The binder, an antibody Fv, covers an exposed stretch of β-sheet and the neighbouring helices on the double-stranded RNA-binding (DRBM) domain of ribonuclease 3 from Albidiferax ferrireducens. This surface mixes hydrophobic side chains with charged and polar ones. All structures and changes in binding described here are computed, and none has been checked by experiment.

Target sequence: DPKTELQEWLQGRKMNLPLYRVVATLGAAHKQTFDVECEIVELNFLERGIGGSRRAGEQAAAAAMLQTLKA

Starting Fv: VH: EVQLVESGGGLVKPGGSLRLSCAASGFTFSNHHMHWVRQTPEKRLEWVATILAISDLAYFPDSVKGRFTISRDNAKNSLYLQMNSLRAEDTAVYYCARGPPRGVLRGYNSMEVWGQGTTVTVSS VL: DIVMTQTPLSLSVTPGQPASISCKSSQRIDQTAGYSRLNWYLQKPGQSPQLLIYYASNRASGVPDRFSGSGSGTDFTLKISRVEAEDVGVYYCMQYRGTKYTFGGGTKVEIK

Predicted structure:
Amino acid sequence: DPKTELQEWLQGRKMNLPLYRVVATLGAAHKQTFDVECEIVELNFLERGIGGSRRAGEQAAAAAMLQTLKA
Amino acid sequence: EVQLVESGGGLVKPGGSLRLSCAASGFTFSNHHMHWVRQTPEKRLEWVATILAISDLAYFPDSVKGRFTISRDNAKNSLYLQMNSLRAEDTAVYYCARGPPRGVLRGYNSMEVWGQGTTVTVSS
Amino acid sequence: DIVMTQTPLSLSVTPGQPASISCKSSQRIDQTAGYSRLNWYLQKPGQSPQLLIYYASNRASGVPDRFSGSGSGTDFTLKISRVEAEDVGVYYCMQYRGTKYTFGGGTKVEIK
């Protein structure tokens, strides 16, 4: 799971955990889309992900971050 | 005053090796990601290496990956580029560049401060 | 690699007149939510490049407000509202979507 993988990657390097924040919530109350930001402050990396729940948005943002770190 | 001073450039034959150095002063070197960027005779800018402030992480374009390595010595405020298996297309002015400090909320990546460059010529 | 295409290759501008430079990327550089990872640089004659714009539209410290950046997705523009003699040089865009950076080919701006 991307959040766990990202956490392990950072902890293996003695860095702080990622910061996640919801930057927007869109749609009707029964079908919301969460726009979530993932930041690794020590590296100046910032990525976003979208999901149907806060956790799904966080997983998408972490996945995008892992792609940035691997590129 | 922030300064980056490159050295180590020169004339080298194809297949040869060269090590570039960048001496940094006027800022806390260990807090910054550092880069090498080259400018070809045609004036194109080409990124060639990045080393993050966490020194075990480095990135390269495919054109130099496997031939170039980047390193830093935070105690000496110095950045290095080891260039092996040099080719004619590596001929360029090589700039050392400083990224923004790490640890700033909502920061960005960039090459904010550049040295004056050192010239590498690869020719038979 | 993401290819950055700048147009025009050169501009000759009367002092006080506007200038506009286009930069197009071969793929999107605002990965999922509109953070356009695009910078603009100016290299004045005999000098090293200097940062003008980051995140497509934010002026770096000390950059006059006559410089503005705009665009998203794959299409980006740098505008100089009134060109001054000190603005002469070569302008480059650069993308930083991931950990790899690519520059546009440059646009030379001259005073006529």
């Amino acid at each position: 799971d991307p959040k766990t993988e990202l956490q392990e990657w950072l902890q293996g390097r003695k860095m702080n955990l990622p910061l996640y924040r919801v930057v927007a919530t869109l749609g009707a109350a029964h079908k919301q889309t969460f726009d979530v930001e993932c930041e690794i402050v020590e590296l100046n990396f910032l990525e976003r992900g979208i999901g149907g729940s806060r956790r799904a948005g966080e997983q998408a943002a972490a996945a995008a971050m892992l792609q940035t770190l691997k590129a | 005053e922030v300064q980056l001073v490159e050295s180590g450039g020169g004339l080298v034959k194809p297949g040869g090796s060269l090590r570039l150095s960048c001496a940094a002063s006027g800022f806390t070197f260990s807090n910054h990601h550092m880069h090498w960027v080259r400018q070809t005779p045609e004036k194109r800018l080409e990124w060639v290496a990045t080393i993050l402030a966490i020194s075990d992480l480095a990135y390269f374009p495919d054109s130099v990956k496997g031939r170039f390595t980047i390193s830093r010595d935070n105690a000496k405020n110095s950045l290095y580029l080891q260039m092996n298996s040099l080719r004619a297309e590596d001929t360029a002015v090589y700039y050392c560049a400083r990224g923004p400090p790490r640890g700033v909320l909502r920061g960005y990546n960039s090459m904010e401060v550049w040295g004056q460059g050192t010239t590498v010529t690869v020719s038979s | 690699d993401i290819v950055m295409t700048q147009t025009p290759l050169s501009l000759s501008v009367t002092p006080g007149q506007p200038a506009s430079i286009s930069c197009k990327s071969s793929q999107r550089i605002d990965q999922t939510a509109g953070y356009s990872r695009l910078n603009w640089y100016l290299q004045k004659p005999g000098q090293s490049p200097q940062l003008l714009i980051y995140y497509a539209s934010n002026r770096a410290s000390g950059v006059p407000d006559r410089f503005s950046g705009s665009g998203s997705g794959t299409d980006f523009t740098l505008k100089i509202s009134r060109v001054e003699a000190e603005d002469v040089g070569v302008y480059y865009c650069m993308q930083y979507r991931g950990t790899k950076y690519t520059f546009g080919g440059g646009t030379k701006v001259e005073i006529k």

Numbering runs sequentially along each chain, without an antibody scheme. Each step is compared with the reference, meaning the best design so far.

## Step 1: heavy-chain L52M / light-chain G98A

Together, heavy-chain L52M and light-chain G98A come out ahead in the prediction. In CDR-H2, Leu52 rests against target Leu43, whereas Met52 reaches both Leu43 and Phe45. Heavy-chain Leu57 also gains contact with target Leu43. In CDR-L3, position 98 only grazes target Glu47 and Thr68 with either residue. Fuller hydrophobic packing is a plausible cause, but this step cannot separate the replacements. Both enter the reference.

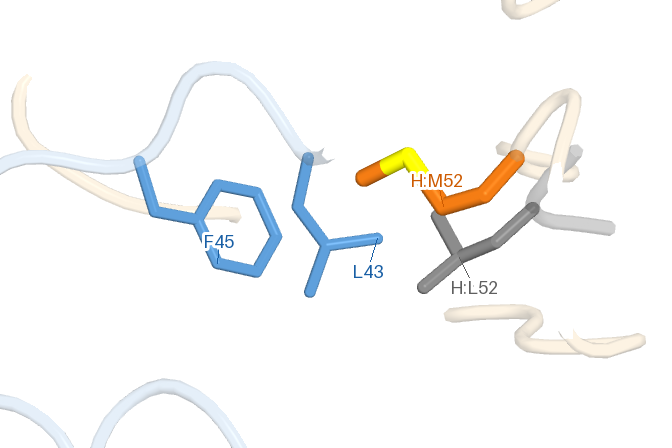
Heavy-chain L52M beside target Leu43 and Phe45, with the old side chain gray, the new one orange and target residues blue. Here and below, any dashes link polar atoms that lie close in one sampled model; some don't hold up in repeat predictions, and the text doesn't count them.

## Step 2: heavy-chain Y59S / light-chain A98K

With heavy-chain Y59S and light-chain A98K, predicted binding is far weaker. Tyr59 in CDR-H2 lies against target Phe45, Leu69 and Ala71 and hydrogen-bonds to the Leu69 backbone, while light-chain Ala98 hardly meets the target. The variant cannot be placed reliably, so its contacts are unknown. Losing the ring, adding a long charged lysine, or both could be responsible. Neither replacement is kept.

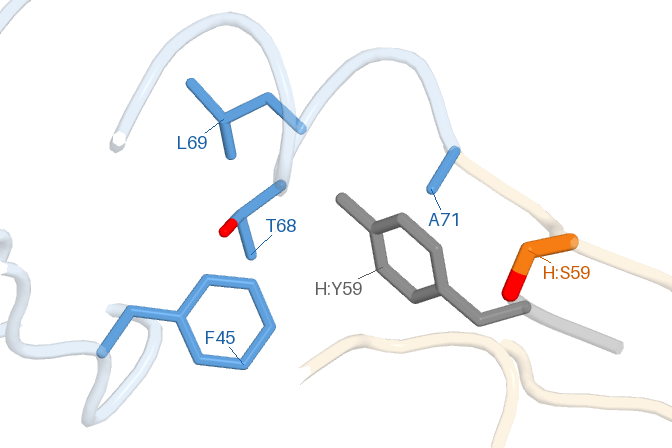
Heavy-chain Y59S with target Phe45, Thr68, Leu69 and Ala71.

## Step 3: light-chain T99Q

Light-chain T99Q is expected to enhance affinity greatly. In the reference, Thr99 of CDR-L3 contacts target Phe45, and Gln99 extends this to Thr68. The backbone of heavy-chain Val104 also gains a hydrogen bond to target Asn44. Glutamine's extra length probably lets it span strand and helix, with a polar tip that tolerates water. This design becomes the reference.

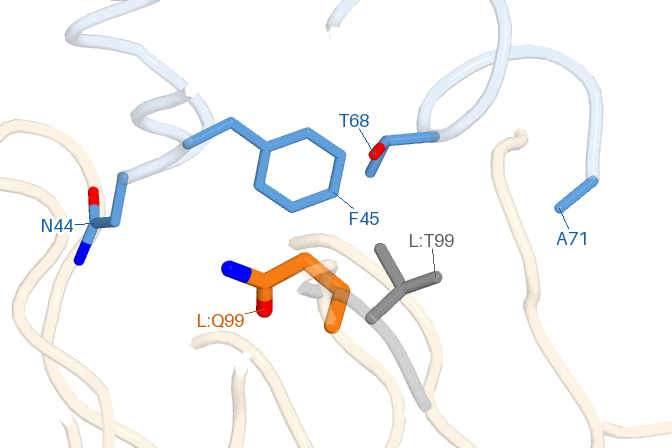
Light-chain T99Q among target Asn44, Phe45, Thr68 and Ala71.

## Step 4: heavy-chain L105R

The predicted effect of heavy-chain L105R is positive. Leu105 in CDR-H3 leans on target Val41. Arginine preserves that contact, lies along target Glu39 and forms a salt bridge with it, although light-chain Gln31 stops packing against target Arg48. Arginine seems to suit this spot because its aliphatic stem stands in for leucine while its charge meets the acid. Arg105 is carried forward.

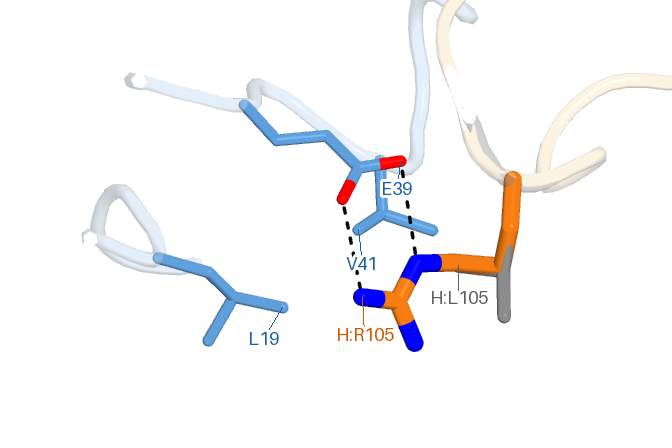
Heavy-chain L105R near target Leu19, Glu39 and Val41.

## Step 5: heavy-chain M52L

The reversion, heavy-chain M52L, comes out far behind in the prediction. Methionine covers target Leu43 and Phe45, but leucine here reaches only Phe45. Among other shifts, heavy-chain Leu57 loses target Leu43, and heavy-chain Val104 loses its bond to target Asn44. With position 52 now isolated, the longer, unbranched methionine appears to fit this patch better, and it stays.

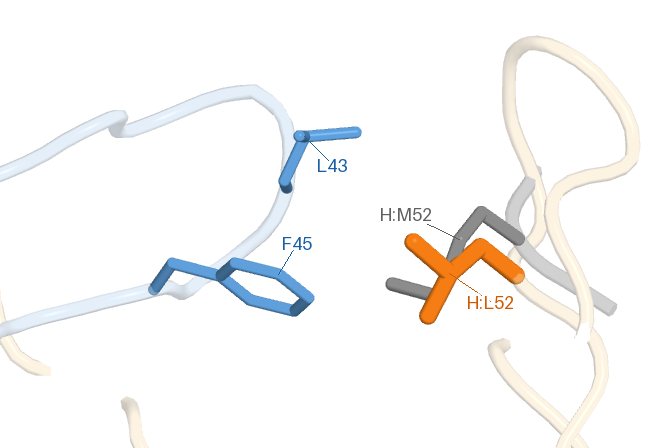
Heavy-chain M52L beside target Leu43 and Phe45.

## Step 6: light-chain Q31N

Light-chain Q31N makes the Fv less likely to bind, by the model. Gln31 in CDR-L1 hydrogen-bonds through its backbone to target Arg48, whereas Asn31 only brushes Glu37, Leu46 and Arg48. Light-chain Thr32 picks up target Asp35, which suggests that the shorter side chain lets the loop settle differently. The reference keeps Gln31.

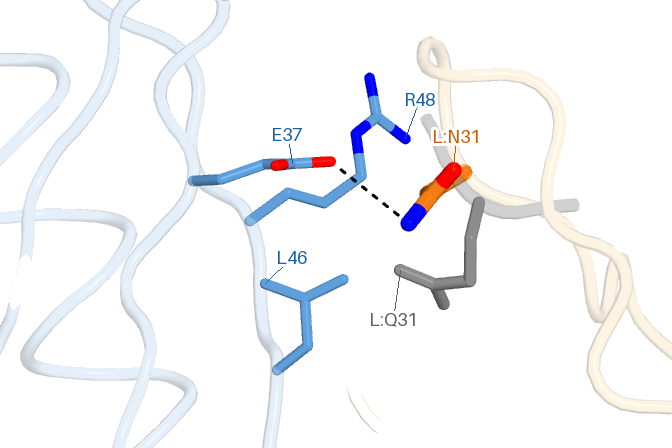
Light-chain Q31N with target Glu37, Leu46 and Arg48.

## Step 7: heavy-chain P100I

Heavy-chain P100I is expected to reduce affinity sharply. Pro100 in CDR-H3 scarcely reaches target Asn44. Isoleucine does pack against it, but the bond from the heavy-chain Tyr108 backbone to that asparagine disappears. Proline's ring may maintain a loop shape that is worth more than the added contact, and Pro100 is retained.

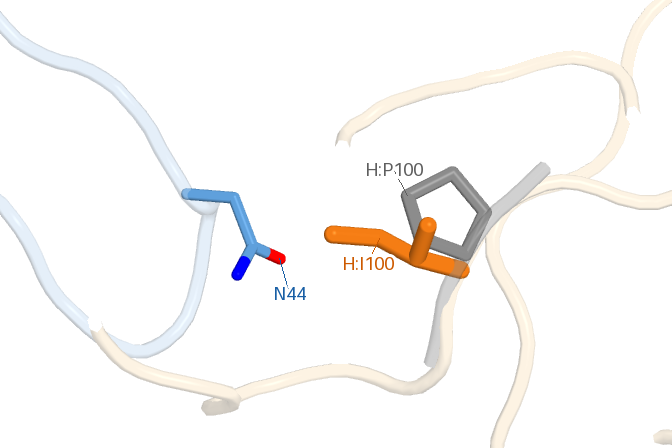
Heavy-chain P100I next to target Asn44.

## Step 8: heavy-chain R105N

Predicted binding is weaker with heavy-chain R105N. Arginine's salt bridge to target Glu39 is gone, and its packing against Glu39 and Val41 fades to a marginal touch. Asparagine seemingly offers neither leucine's hydrophobic surface nor arginine's reach and charge. Arg105 remains.

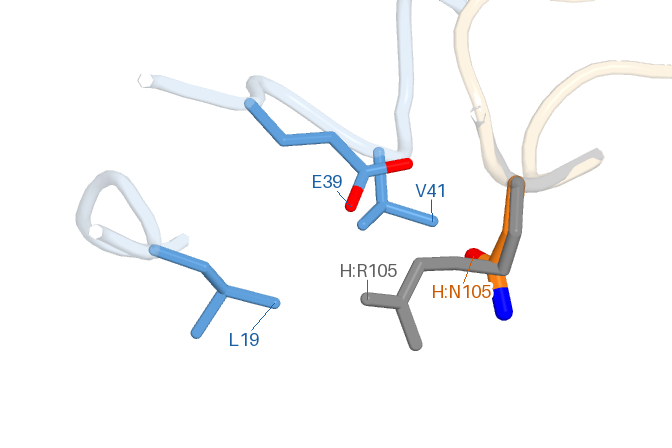
Heavy-chain R105N near target Leu19, Glu39 and Val41.

## Step 9: light-chain A98G

Light-chain A98G comes out about level in the prediction. Both residues merely skim target Glu47 and Thr68. Elsewhere, light-chain Gln31 trades its hydrogen bond to target Arg48 for packing, and light-chain Thr32 bonds to target Asp35. Taken with step 5, this points to Met52 as the useful replacement in step 1. The reference keeps Ala98.

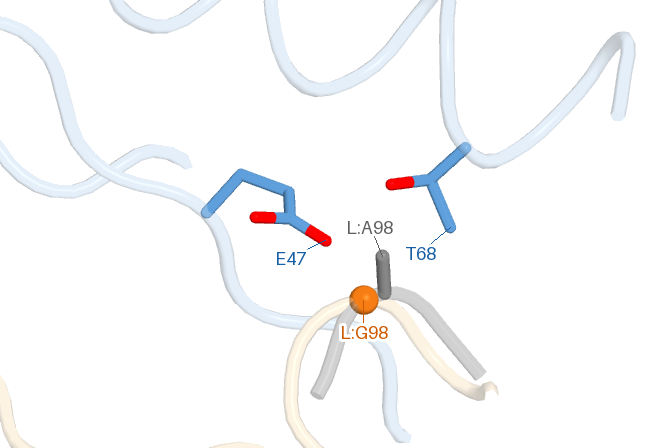
Light-chain A98G with target Glu47 and Thr68.

## Step 10: heavy-chain G103V

The predicted effect of heavy-chain G103V is strongly negative. Gly103 in CDR-H3 uses its backbone to hydrogen-bond with the target's Val41 backbone and with Asn44. Valine loses these bonds and hardly contacts either residue. Heavy-chain Val104 also lets go of target Asn44, as does heavy-chain His33 of target Leu43. A β-branched side chain probably hinders the close approach that glycine allows, and it is discarded.

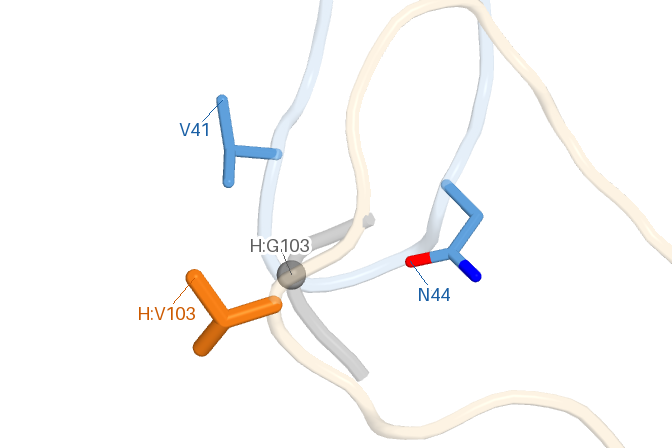
Heavy-chain G103V beside target Val41 and Asn44.

## Step 11: heavy-chain G103M

Heavy-chain G103M comes out behind in the prediction. Methionine preserves glycine's backbone bonds to target Val41 and Asn44 and adds packing against Val41 and Glu42, so the local contacts do not explain the result. Backbone strain may contribute, as may the lost bond between light-chain Gln31 and target Arg48. The penalty is smaller than valine's, but Gly103 stays.

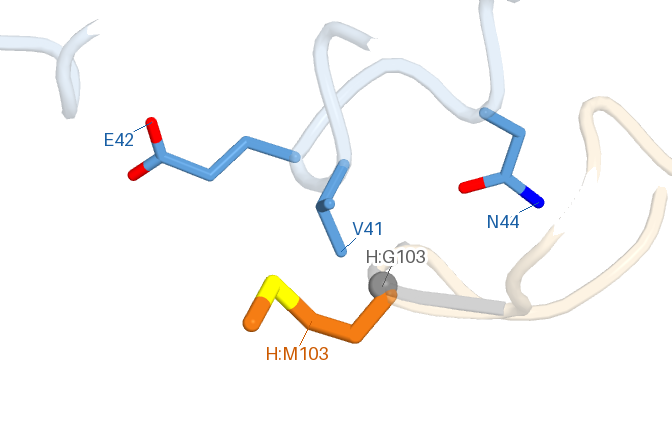
Heavy-chain G103M among target Val41, Glu42 and Asn44.

## Step 12: heavy-chain Y59Q

By the model, heavy-chain Y59Q leaves the Fv much less likely to bind. Tyrosine's packing against target Phe45 and Leu69 and its bond to the Leu69 backbone give way to a bond to the Thr68 backbone. Heavy-chain His33 loses its hydrogen bond to target Asn44, and a new salt bridge from heavy-chain Arg102 to target Glu42 does not compensate. A polar tip apparently cannot substitute for the aromatic ring, so Tyr59 is kept.

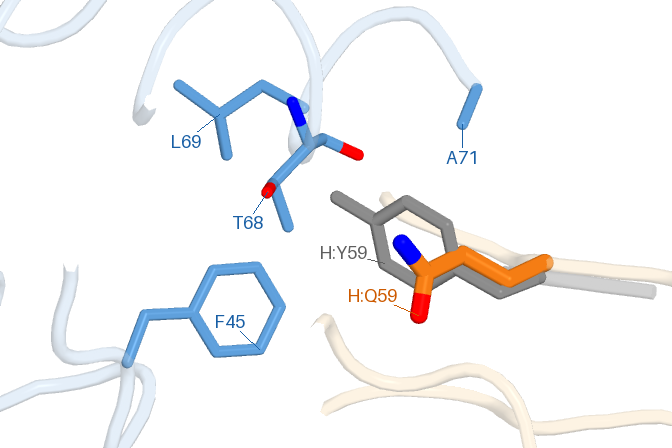
Heavy-chain Y59Q with target Phe45, Thr68, Leu69 and Ala71.

## Step 13: heavy-chain S55D

Heavy-chain S55D is expected to reduce affinity. Ser55 in CDR-H2 sits just within reach of target Arg13 and Met15. Aspartate lies against Arg13 and forms a salt bridge, while heavy-chain His33 loses its bond to target Asn44. Salt bridges at an interface rim often fail to repay the cost of desolvating the charges, which may be the case here. The reference is unchanged.

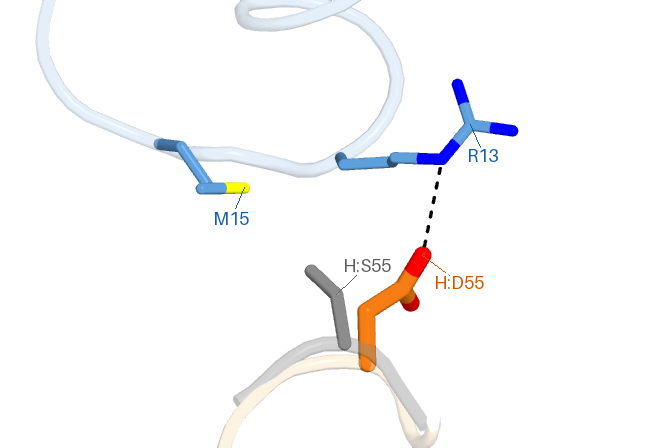
Heavy-chain S55D near target Arg13 and Met15.

## Step 14: heavy-chain Y108Q

With heavy-chain Y108Q, predicted binding is much weaker. Tyr108 in CDR-H3 hydrogen-bonds to target Asn44 through its backbone, and glutamine retains only a faint contact. Since the ring does not make that bond, its role is probably indirect, perhaps bracing the loop within the Fv. Tyr108 stays.

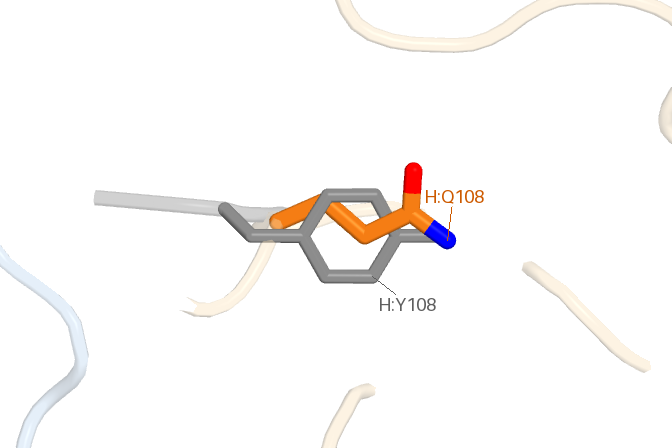
Heavy-chain Y108Q, with no target residue close enough to be drawn.

## Step 15: heavy-chain Y108H

Heavy-chain Y108H falls far behind in the prediction. The backbone bond to target Asn44 is again lost. Heavy-chain His33 switches its hydrogen bond from target Asn44 to the Leu43 backbone, which heavy-chain Asn109 also engages, and heavy-chain Tyr59 stops packing against target Leu69. A smaller, more polar ring seems unable to give tyrosine's support, and the replacement is dropped.

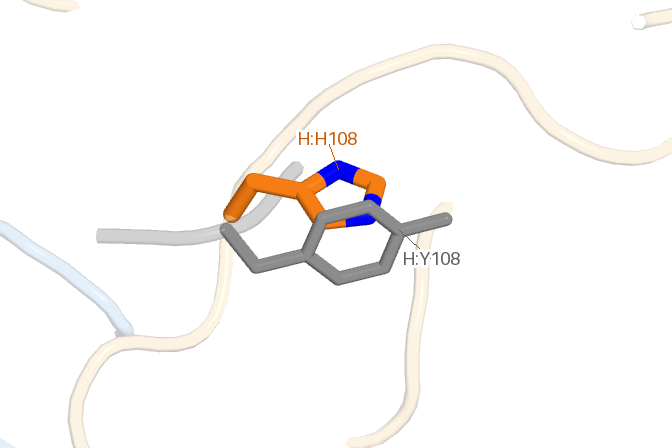
Heavy-chain Y108H, with no target residue near enough to appear.

## Step 16: heavy-chain G103I

Heavy-chain G103I has a large negative predicted effect. Like valine, isoleucine gives up the backbone bonds to target Val41 and Asn44 and only grazes them. Light-chain Gln31 also loses its bond to target Arg48. The series suggests that bulk is costly here and β-branching especially so. Gly103 remains.

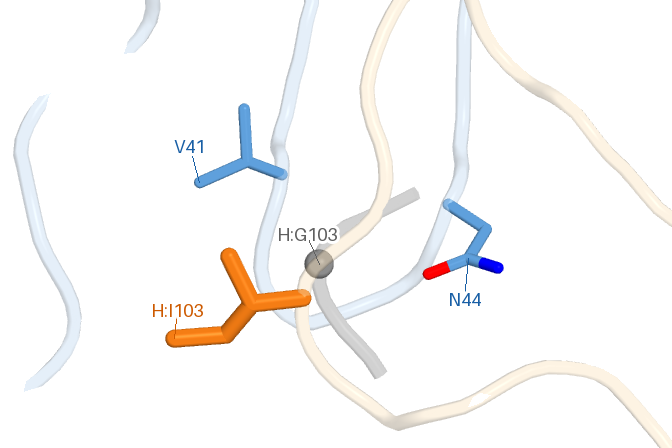
Heavy-chain G103I beside target Val41 and Asn44.

## Step 17: light-chain Q99P

Light-chain Q99P is expected to reduce affinity greatly. Proline keeps glutamine's contact with target Thr68 but loses Phe45, which light-chain Ala98 now meets. Heavy-chain Tyr59 no longer packs against target Leu69, and heavy-chain Val104 loses its bond to target Asn44. Proline's short reach and constrained backbone may shift how the Fv sits. Gln99 is retained.

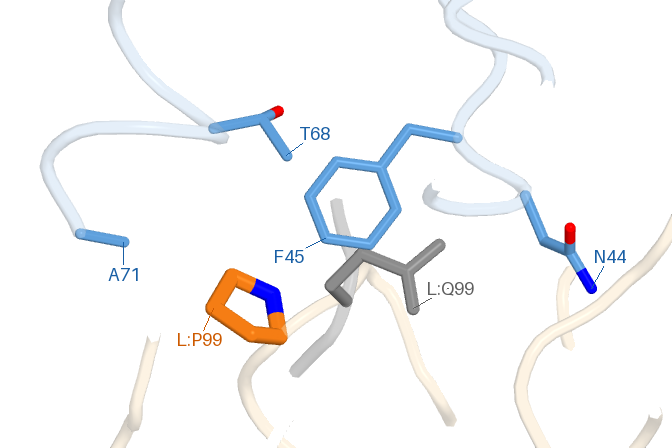
Light-chain Q99P among target Asn44, Phe45, Thr68 and Ala71.

## Step 18: heavy-chain S55G

Predicted binding is essentially unchanged by heavy-chain S55G. Where serine only skims target Arg13 and Met15, glycine makes a backbone hydrogen bond to Arg13. Heavy-chain Arg102 gains a salt bridge to target Glu42, and light-chain Gln31 packs against target Arg48. Added flexibility may offset these contacts. The reference keeps Ser55.

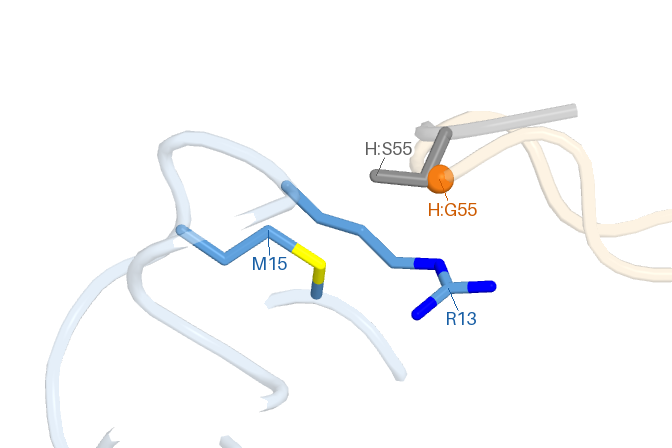
Heavy-chain S55G near target Arg13 and Met15.

## The final design and what the target wants

The best design is the one from step 4, carrying heavy-chain L52M/L105R and light-chain G98A/T99Q. Its predicted binding is far stronger than that of the starting Fv, and its interface is modelled with confidence.

Final Fv: VH: EVQLVESGGGLVKPGGSLRLSCAASGFTFSNHHMHWVRQTPEKRLEWVATIMAISDLAYFPDSVKGRFTISRDNAKNSLYLQMNSLRAEDTAVYYCARGPPRGVRRGYNSMEVWGQGTTVTVSS VL: DIVMTQTPLSLSVTPGQPASISCKSSQRIDQTAGYSRLNWYLQKPGQSPQLLIYYASNRASGVPDRFSGSGSGTDFTLKISRVEAEDVGVYYCMQYRAQKYTFGGGTKVEIK

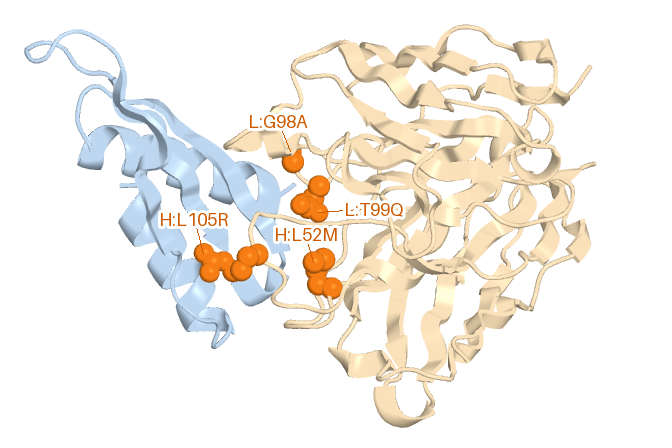
The final complex, with the target pale blue, the binder pale orange and side chains that differ from the start as orange spheres.

The predictions favor covering the target's Leu43, Phe45, Thr68 and Leu69 with side chains that bridge neighbouring residues: a flexible hydrophobic methionine at heavy-chain 52, an aromatic, hydrogen-bonding tyrosine at heavy-chain 59 and a long polar glutamine at light-chain 99. Beside target Glu39 and Val41, they favor arginine at heavy-chain 105, which combines packing with a complementary charge.

They also favor a CDR-H3 whose backbone can bond to target Val41 and Asn44. That means keeping heavy-chain Gly103, along with Pro100 and Tyr108, which probably hold the loop's shape. Near target Arg48, light-chain Gln31 is preferred to asparagine. Light-chain 98 accepts alanine or glycine, and heavy-chain 55 serine or glycine.

By the model, the things to avoid are bulk at heavy-chain 103, especially β-branching, aspartate at heavy-chain 55, proline at light-chain 99, and smaller substitutes for the bridging residues or heavy-chain Tyr108. A new contact or salt bridge is not enough to improve predicted binding, particularly when existing hydrogen bonds to target Asn44 are lost along the way.